Engineer: An arginine flanked by valines marks this helical site on the target, an acyl-CoA dehydrogenase/oxidase C-terminal domain-containing protein from Rhodospirillales. The binder is a nanobody, numbered sequentially rather than by an antibody scheme.

Target: MLMDGLVRERLVVAVRSIVMAEAAVAQTVAYTKERQTFGQSVFDFQNTQFKLAELAADVEAARPFMDRCIELHVTDEITPVMAAKAKLTMTELADKVLDDCLQLHGGYGYMWEFPIARAWADARVHRIYAGTNEVMKYIIARDL

Starting nanobody: EVQLVESGGGLVQAGGSLRLSCVASGIDLSDDLMAWYRQPPGNERDWVATILLSYIAYADSVKGRFTVSRDNAKNTLYLQMNSLEPEDTATYYCWDITNDIWGQGTLVTVSS

This is the structural model for those sequences.
Amino acid sequence: MLMDGLVRERLVVAVRSIVMAEAAVAQTVAYTKERQTFGQSVFDFQNTQFKLAELAADVEAARPFMDRCIELHVTDEITPVMAAKAKLTMTELADKVLDDCLQLHGGYGYMWEFPIARAWADARVHRIYAGTNEVMKYIIARDL
Amino acid sequence: EVQLVESGGGLVQAGGSLRLSCVASGIDLSDDLMAWYRQPPGNERDWVATILLSYIAYADSVKGRFTVSRDNAKNTLYLQMNSLEPEDTATYYCWDITNDIWGQGTLVTVSS
């Protein structure tokens, strides 16, 4: 049974979103370990460590759900509701992760030359691409 | 016209290696969700691997032996197959999930 085009597009957006979140955490860890302030790296401050730990845990918790959705897709078993859940959760995760990572880059995070600023802008577009997250919530709610 | 063309299949002895290629024309694969599938003789197609940027997943039966990768400059998806077993005998297909396009397949035969 072939999947309709919107279900497929929503899963692609979901995968892109978690990939962006994973990359943002890794890049921000590297950036904060190299950025020096007050005689130590930014990463050495407990607030930075705890924020990045929280984000890393959130991304790791999301990965099994993304993997399950892809497995269902590749076996032609994915449902429109499951694809909507994937799109909603992964785009909201990416938005949160990228926003927090941007804050950890400080003033340089807003410059378009920095990869994090471009990723942040892309993540916000993903929330409206292939149907808004309000539409995703509507689809999910109808199945409850 | 959009096409995916697989190549690199052939006959190999058990324990051997092959590298499959999937070359795209008419589209750019660099941001696409891509997959490798295989169809053993007389059986249904089995998923092998999926890749989008750093997202990579493998079927349990090929983990540690197969590696998927892409070269965006050549618009090509690869499947490196090591430690091949007779059970890996199949026609291997690439699938552009993003655009819902399949290749024609390339036959891999693993002899004991």

Analyst: All structures and outcomes here are computed, and none is measured. Each design is compared with the parent, the best binder so far.

Engineer: The binder's D31 backbone hydrogen-bonds to target R16, while L33 touches target V12 and D100 meets target R8. What do D31S, L33E and D100E do?

Analyst: The design scores far below the parent and has no reliable placement. A charge against a valine may be costly, but that swap isn't isolated.

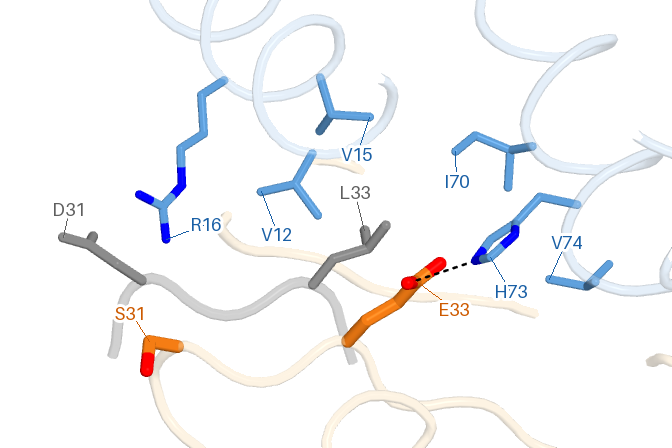
L33E and D31S near target V12, V15 and R16, with old side chains gray, new ones orange and target residues blue. In every panel, a dashed line is a polar contact in that particular model; a bond that most other predictions lack is treated as absent in the text.

Engineer: What about D28T in CDR1 and A57L in CDR2, where neither old residue keeps contact with the target?

Analyst: The pair is predicted to boost binding and is carried forward. T28 stays out of contact, but L57 reaches target D67 and I70, probably covering surface that alanine is too short to meet.

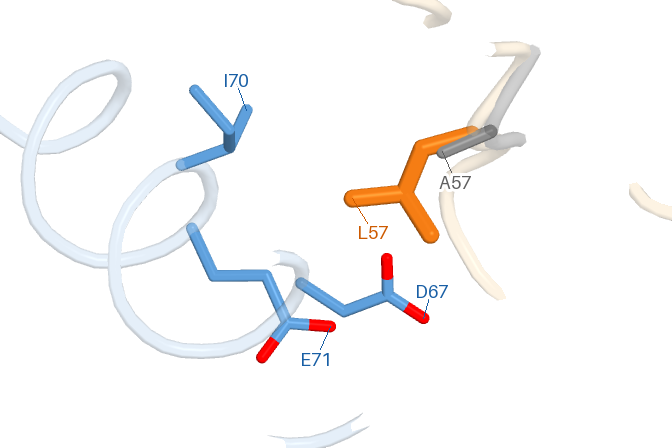
A57L beside target D67, I70 and E71.

Engineer: And T28D with S30E, both outside the interface?

Analyst: It scores level with the parent, which stays. Neither new residue engages the target. Since restoring D28 has no apparent cost here, L57 likely explains the earlier gain.

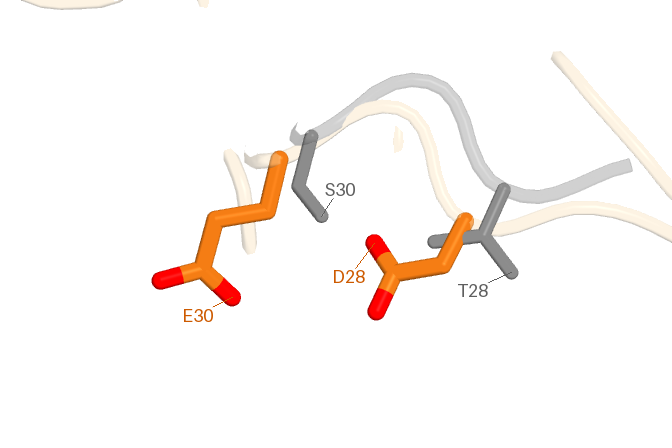
T28D and S30E, with no target residue near enough to draw.

Engineer: The parent's L29 has no lasting contact, and D100 forms a salt bridge with target R8. How do L29F and D100N fare?

Analyst: The calculation has no real preference, so the parent remains. F29 finds no partner, and N100 rests on R8 without the salt bridge, suggesting that charge pair is dispensable.

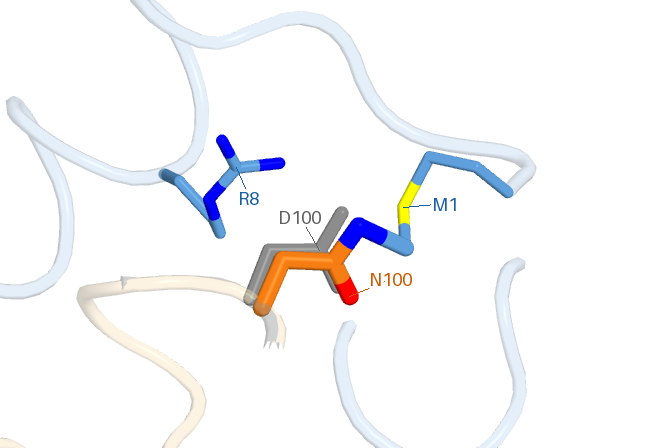
D100N with target M1 and R8.

Engineer: Take L33F and L52E. L33 touches target V12, and L52 lies against target V15 and R16.

Analyst: They are strongly disfavored. The binder sits differently, with F33 on target R16 and V19 and E52 salt-bridged to R16. That bridge apparently cannot replace the leucines' nonpolar fit.

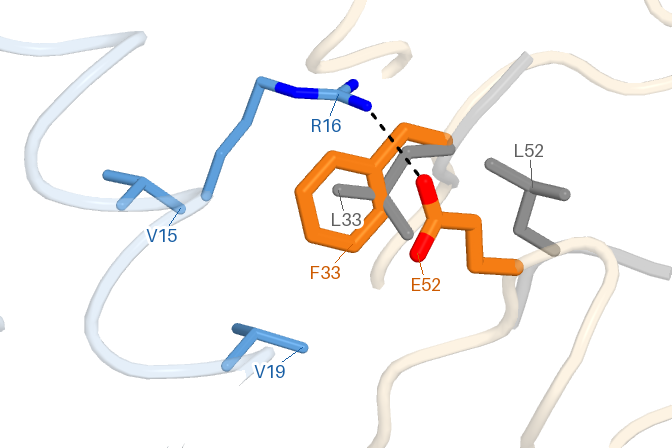
L33F and L52E by target V15, R16 and V19, with the old binder overlaid on the new pose.

Engineer: Y55 touches target V15, R63, M66 and I70 and hydrogen-bonds to D67. L33 and L53 cover target V12 and V19. What follows from L33Q, L53M and Y55G?

Analyst: They are expected to hurt. G55 loses contact, Q33 only grazes the target, and the binder shifts, putting M53 against target I18, R63, M66 and D67. Hydrogen bonds to target R16 and V74 disappear. Methionine seems an incomplete substitute for the missing ring.

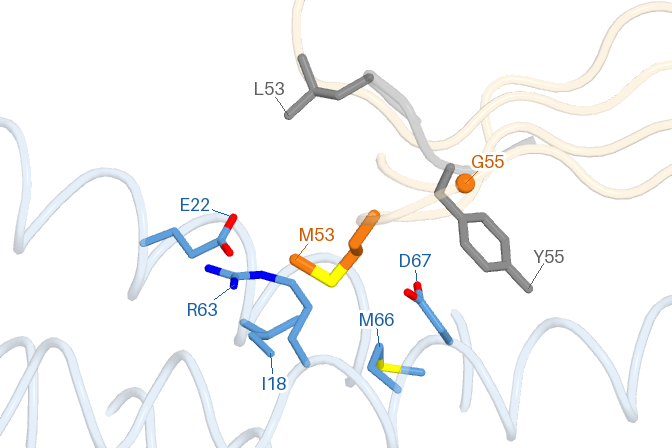
Y55G and L53M by target I18, R63, M66 and D67, with the old binder overlaid on the new pose.

Engineer: Y55F keeps that ring without its hydroxyl. It comes with T98V, where threonine's backbone bonds to target R8. What happens?

Analyst: The design is inferior by the score. In a different pose, F55 meets target A23, Q27 and P115, and V98 brushes V12. The tyrosine's bond to target D67 may help position the binder, though T98V could also be responsible.

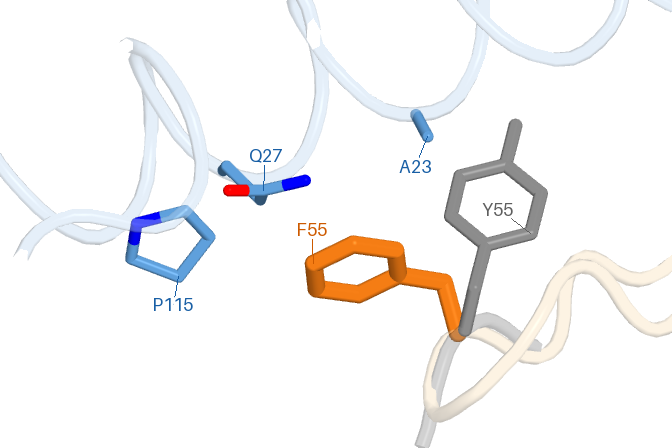
Y55F by target A23, Q27 and P115, with the old binder overlaid on the new pose.

Engineer: What of S54G, I97L and D100G? S54 skims target V19 and E22, while I97 and D100 both lean on target R8.

Analyst: They are predicted to diminish binding. G54 still skims V19 and L97 retains a backbone bond to R8, but side-chain packing from 97 and 100 vanishes. Uncovering that arginine is a plausible cost.

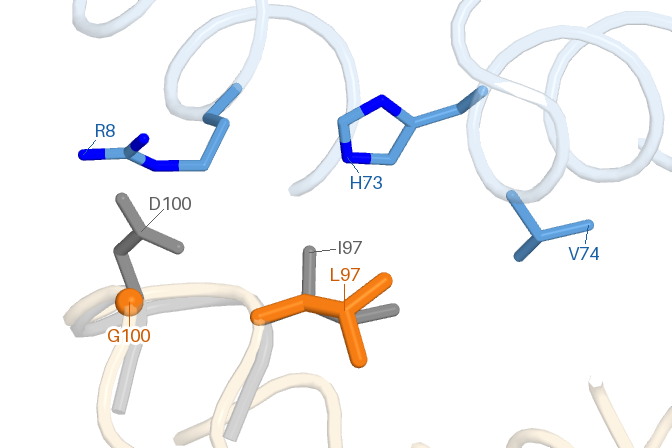
I97L and D100G with target R8, H73 and V74.

Engineer: Consider Y55R, I56R and I97Q. Y55 bonds to target D67, and the isoleucines' backbones bond to target R63 and R8, respectively.

Analyst: This scores far below the parent. R55 forms salt bridges with target E22 and D67 but sits near positive R63, and R56 loses contact. Q97 keeps its backbone bond and touches target V12 and H73. Charge repulsion and lost contacts at binder positions 31, 33 and 50 probably outweigh the bridges.

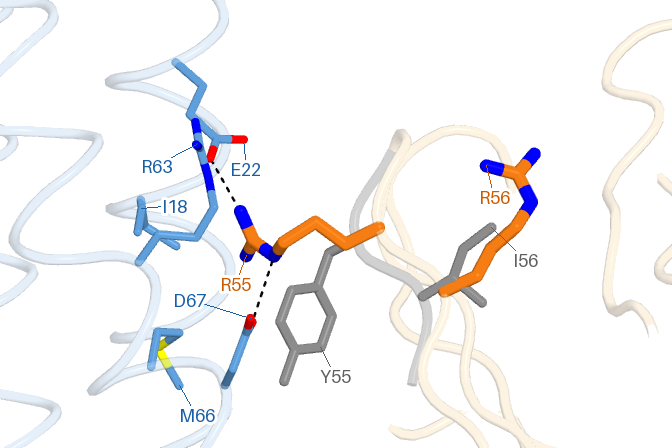
Y55R and I56R by target E22, R63 and D67, with the old binder overlaid on the new pose.

Engineer: How about D32Q, T50L and D100F? D32 grazes target R16, T50 touches target I70, and D100 pairs with target R8.

Analyst: The calculation disfavors them. L50 still meets I70, while Q32 and F100 have no stable partners. Lost R8 contact or added bulk at 50 could explain it.

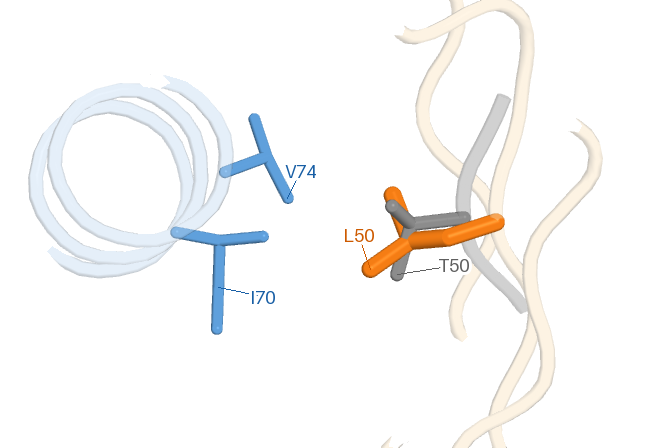
T50L with target I70 and V74.

Engineer: L52V and I56V each remove a carbon. L52 covers target V15 and R16, and I56's backbone bonds to target R63. What is predicted?

Analyst: The pair is expected to hurt. V56 preserves the bond, but V52 reaches only V15. Although binder Y55 gains target V19, the lost packing on R16 seems to matter more.

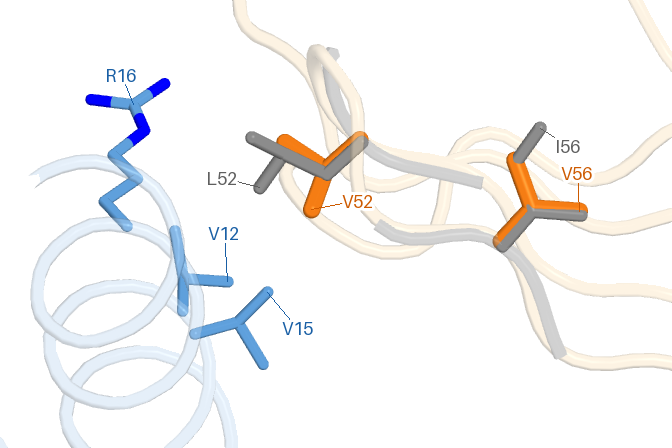
L52V and I56V with target V12, V15 and R16.

Engineer: Now take D31W, I56V and D100R. D31 and I56 bond through their backbones to target R16 and R63, and D100 bridges to target R8.

Analyst: This scores above the parent and replaces it. W31 keeps its bond and spreads over target R16, M20, I116 and A119. V56 keeps its bond too, and R100 lies against R8 despite their like charges. Binder S54 gains a hydrogen bond to target E22, while binder Y37 loses one to target V74. The broad tryptophan ring is the likeliest benefit, though no design isolates it.

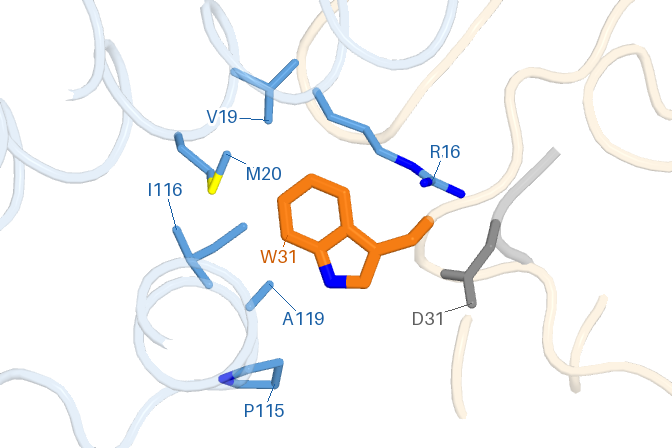
D31W among target R16, M20, I116 and A119.

Engineer: With W31 on that patch and L57 against target D67 and I70, what do W31V and L57H do?

Analyst: They are predicted to diminish binding sharply. H57 keeps those neighbors and adds a hydrogen bond to target E71, but V31 hardly reaches R16, and the bond to target E22 goes. Losing the large ring probably dominates.

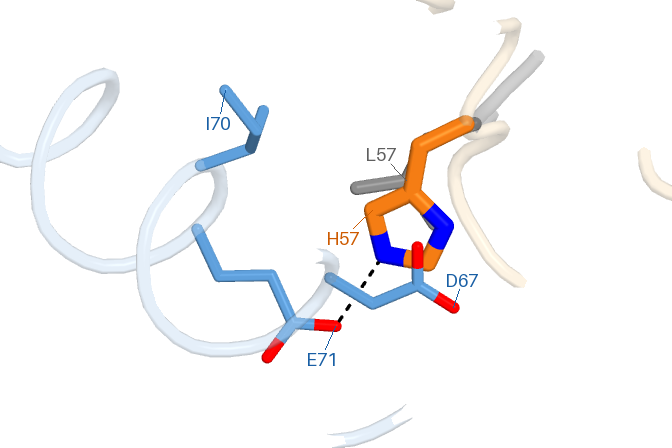
L57H beside target D67, I70 and E71.

Engineer: I97 and R100 both touch target R8, with I97 also bonding through its backbone. What about I97P and R100Y?

Analyst: The design is far inferior by the score, with no dependable pose to read contacts from. Proline restricts the backbone and lacks an amide hydrogen, so it may distort CDR3.

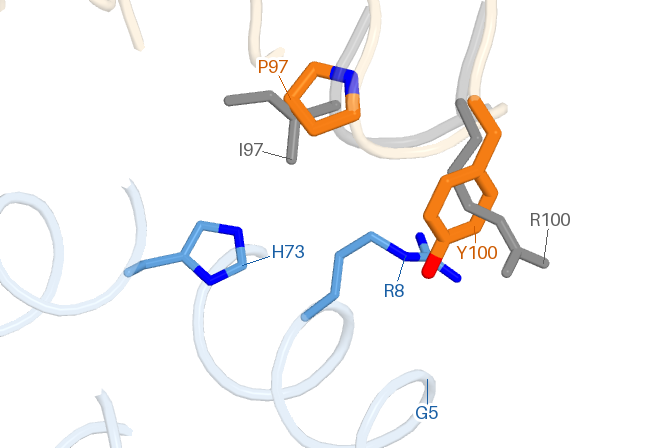
R100Y and I97P placed on the parent's pose, near target G5, R8 and H73.

Engineer: And I97V and R100F at those same R8 contacts, plus L57F where leucine meets target D67 and I70?

Analyst: The calculation heavily disfavors them. The binder repositions, with F57 on target E22 and A23, V97 on V15, and F100 on R8, L11, V12 and H73. The rings may not fit the parent's arrangement, but the contacts single out no swap.

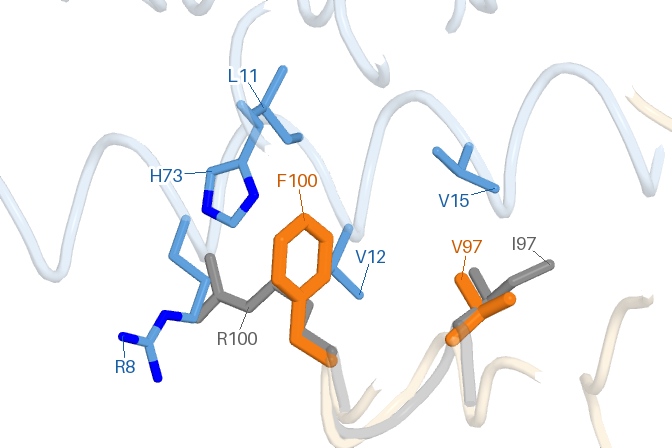
R100F and I97V by target R8, V12, V15 and H73, with the old binder overlaid on the new pose.

Engineer: W31 covers the target's M20 patch, and L52 spans target V15, R16 and V19. How do W31F and L52I compare?

Analyst: They score far below the parent, and the placement becomes uncertain. Both residues stay nonpolar, so size or shape probably matters at one position or both.

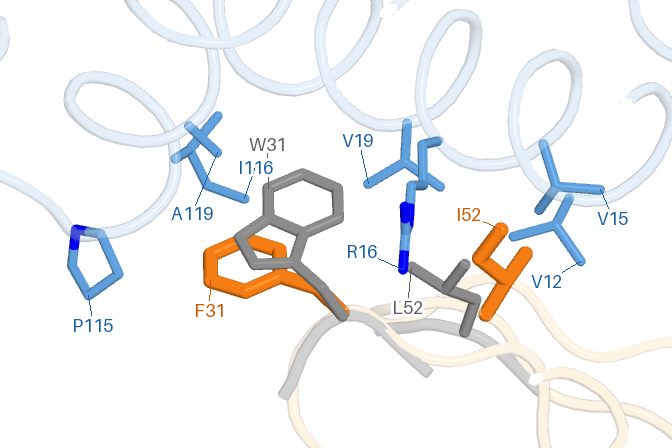
W31F and L52I placed on the parent's pose, near target V15, R16, V19 and I116.

Engineer: T50 touches target I70, and L53 touches target V19. What comes of T50I and L53I?

Analyst: They are expected to hurt greatly, and no trustworthy pose emerges. Both designs that enlarge position 50 score lower, hinting at limited room, though each includes other changes.

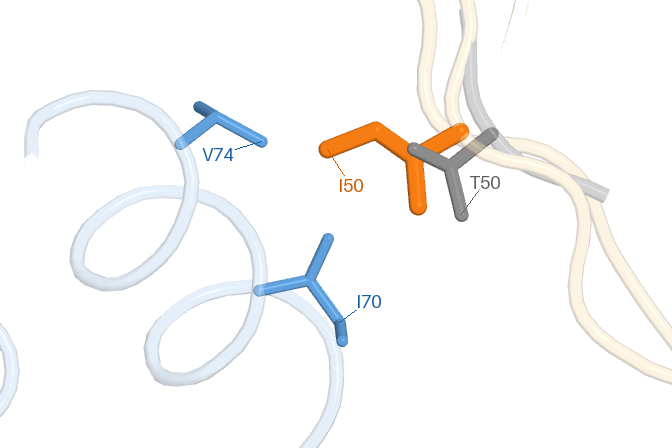
T50I placed on the parent's pose, near target I70 and V74.

Engineer: Which design is best overall?

Analyst: The one carrying D28T, D31W, I56V, A57L and D100R. It scores far above the start, with a confidently predicted interface.

Its sequence: EVQLVESGGGLVQAGGSLRLSCVASGITLSWDLMAWYRQPPGNERDWVATILLSYVLYADSVKGRFTVSRDNAKNTLYLQMNSLEPEDTATYYCWDITNRIWGQGTLVTVSS

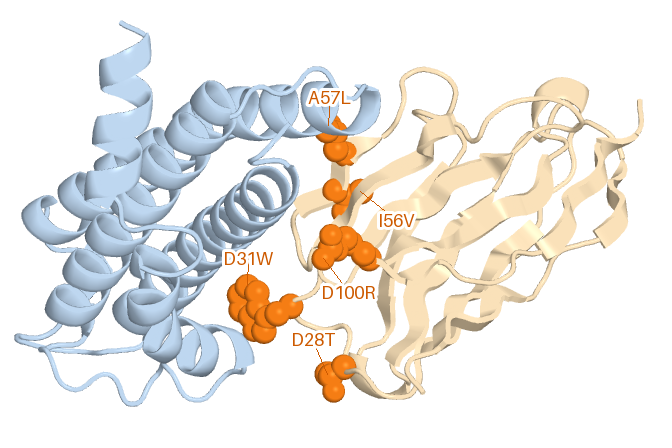
The whole final complex, with target pale blue, binder pale orange and side chains changed from the start as orange spheres.

Engineer: What does this target want from a binder?

Analyst: The predictions favor well-fitted nonpolar cover on its helices: tryptophan at 31 over target R16, M20, I116 and A119, leucines at 33, 52 and 53 along target V12, V15 and V19, and leucine at 57 with a small threonine at 50 against target I70. They also favor tyrosine at 55, which both packs and bonds to target D67.

Backbone bonds link binder 56 to target R63, and 97 and 98 to target R8. Isoleucine suits 97, while contact with R8 seems more important than charge at 100. With the caution that swaps come in groups, the predictions argue against charges facing the valines, smaller residues at 31, 52 or 55, more bulk at 50, and proline at 97.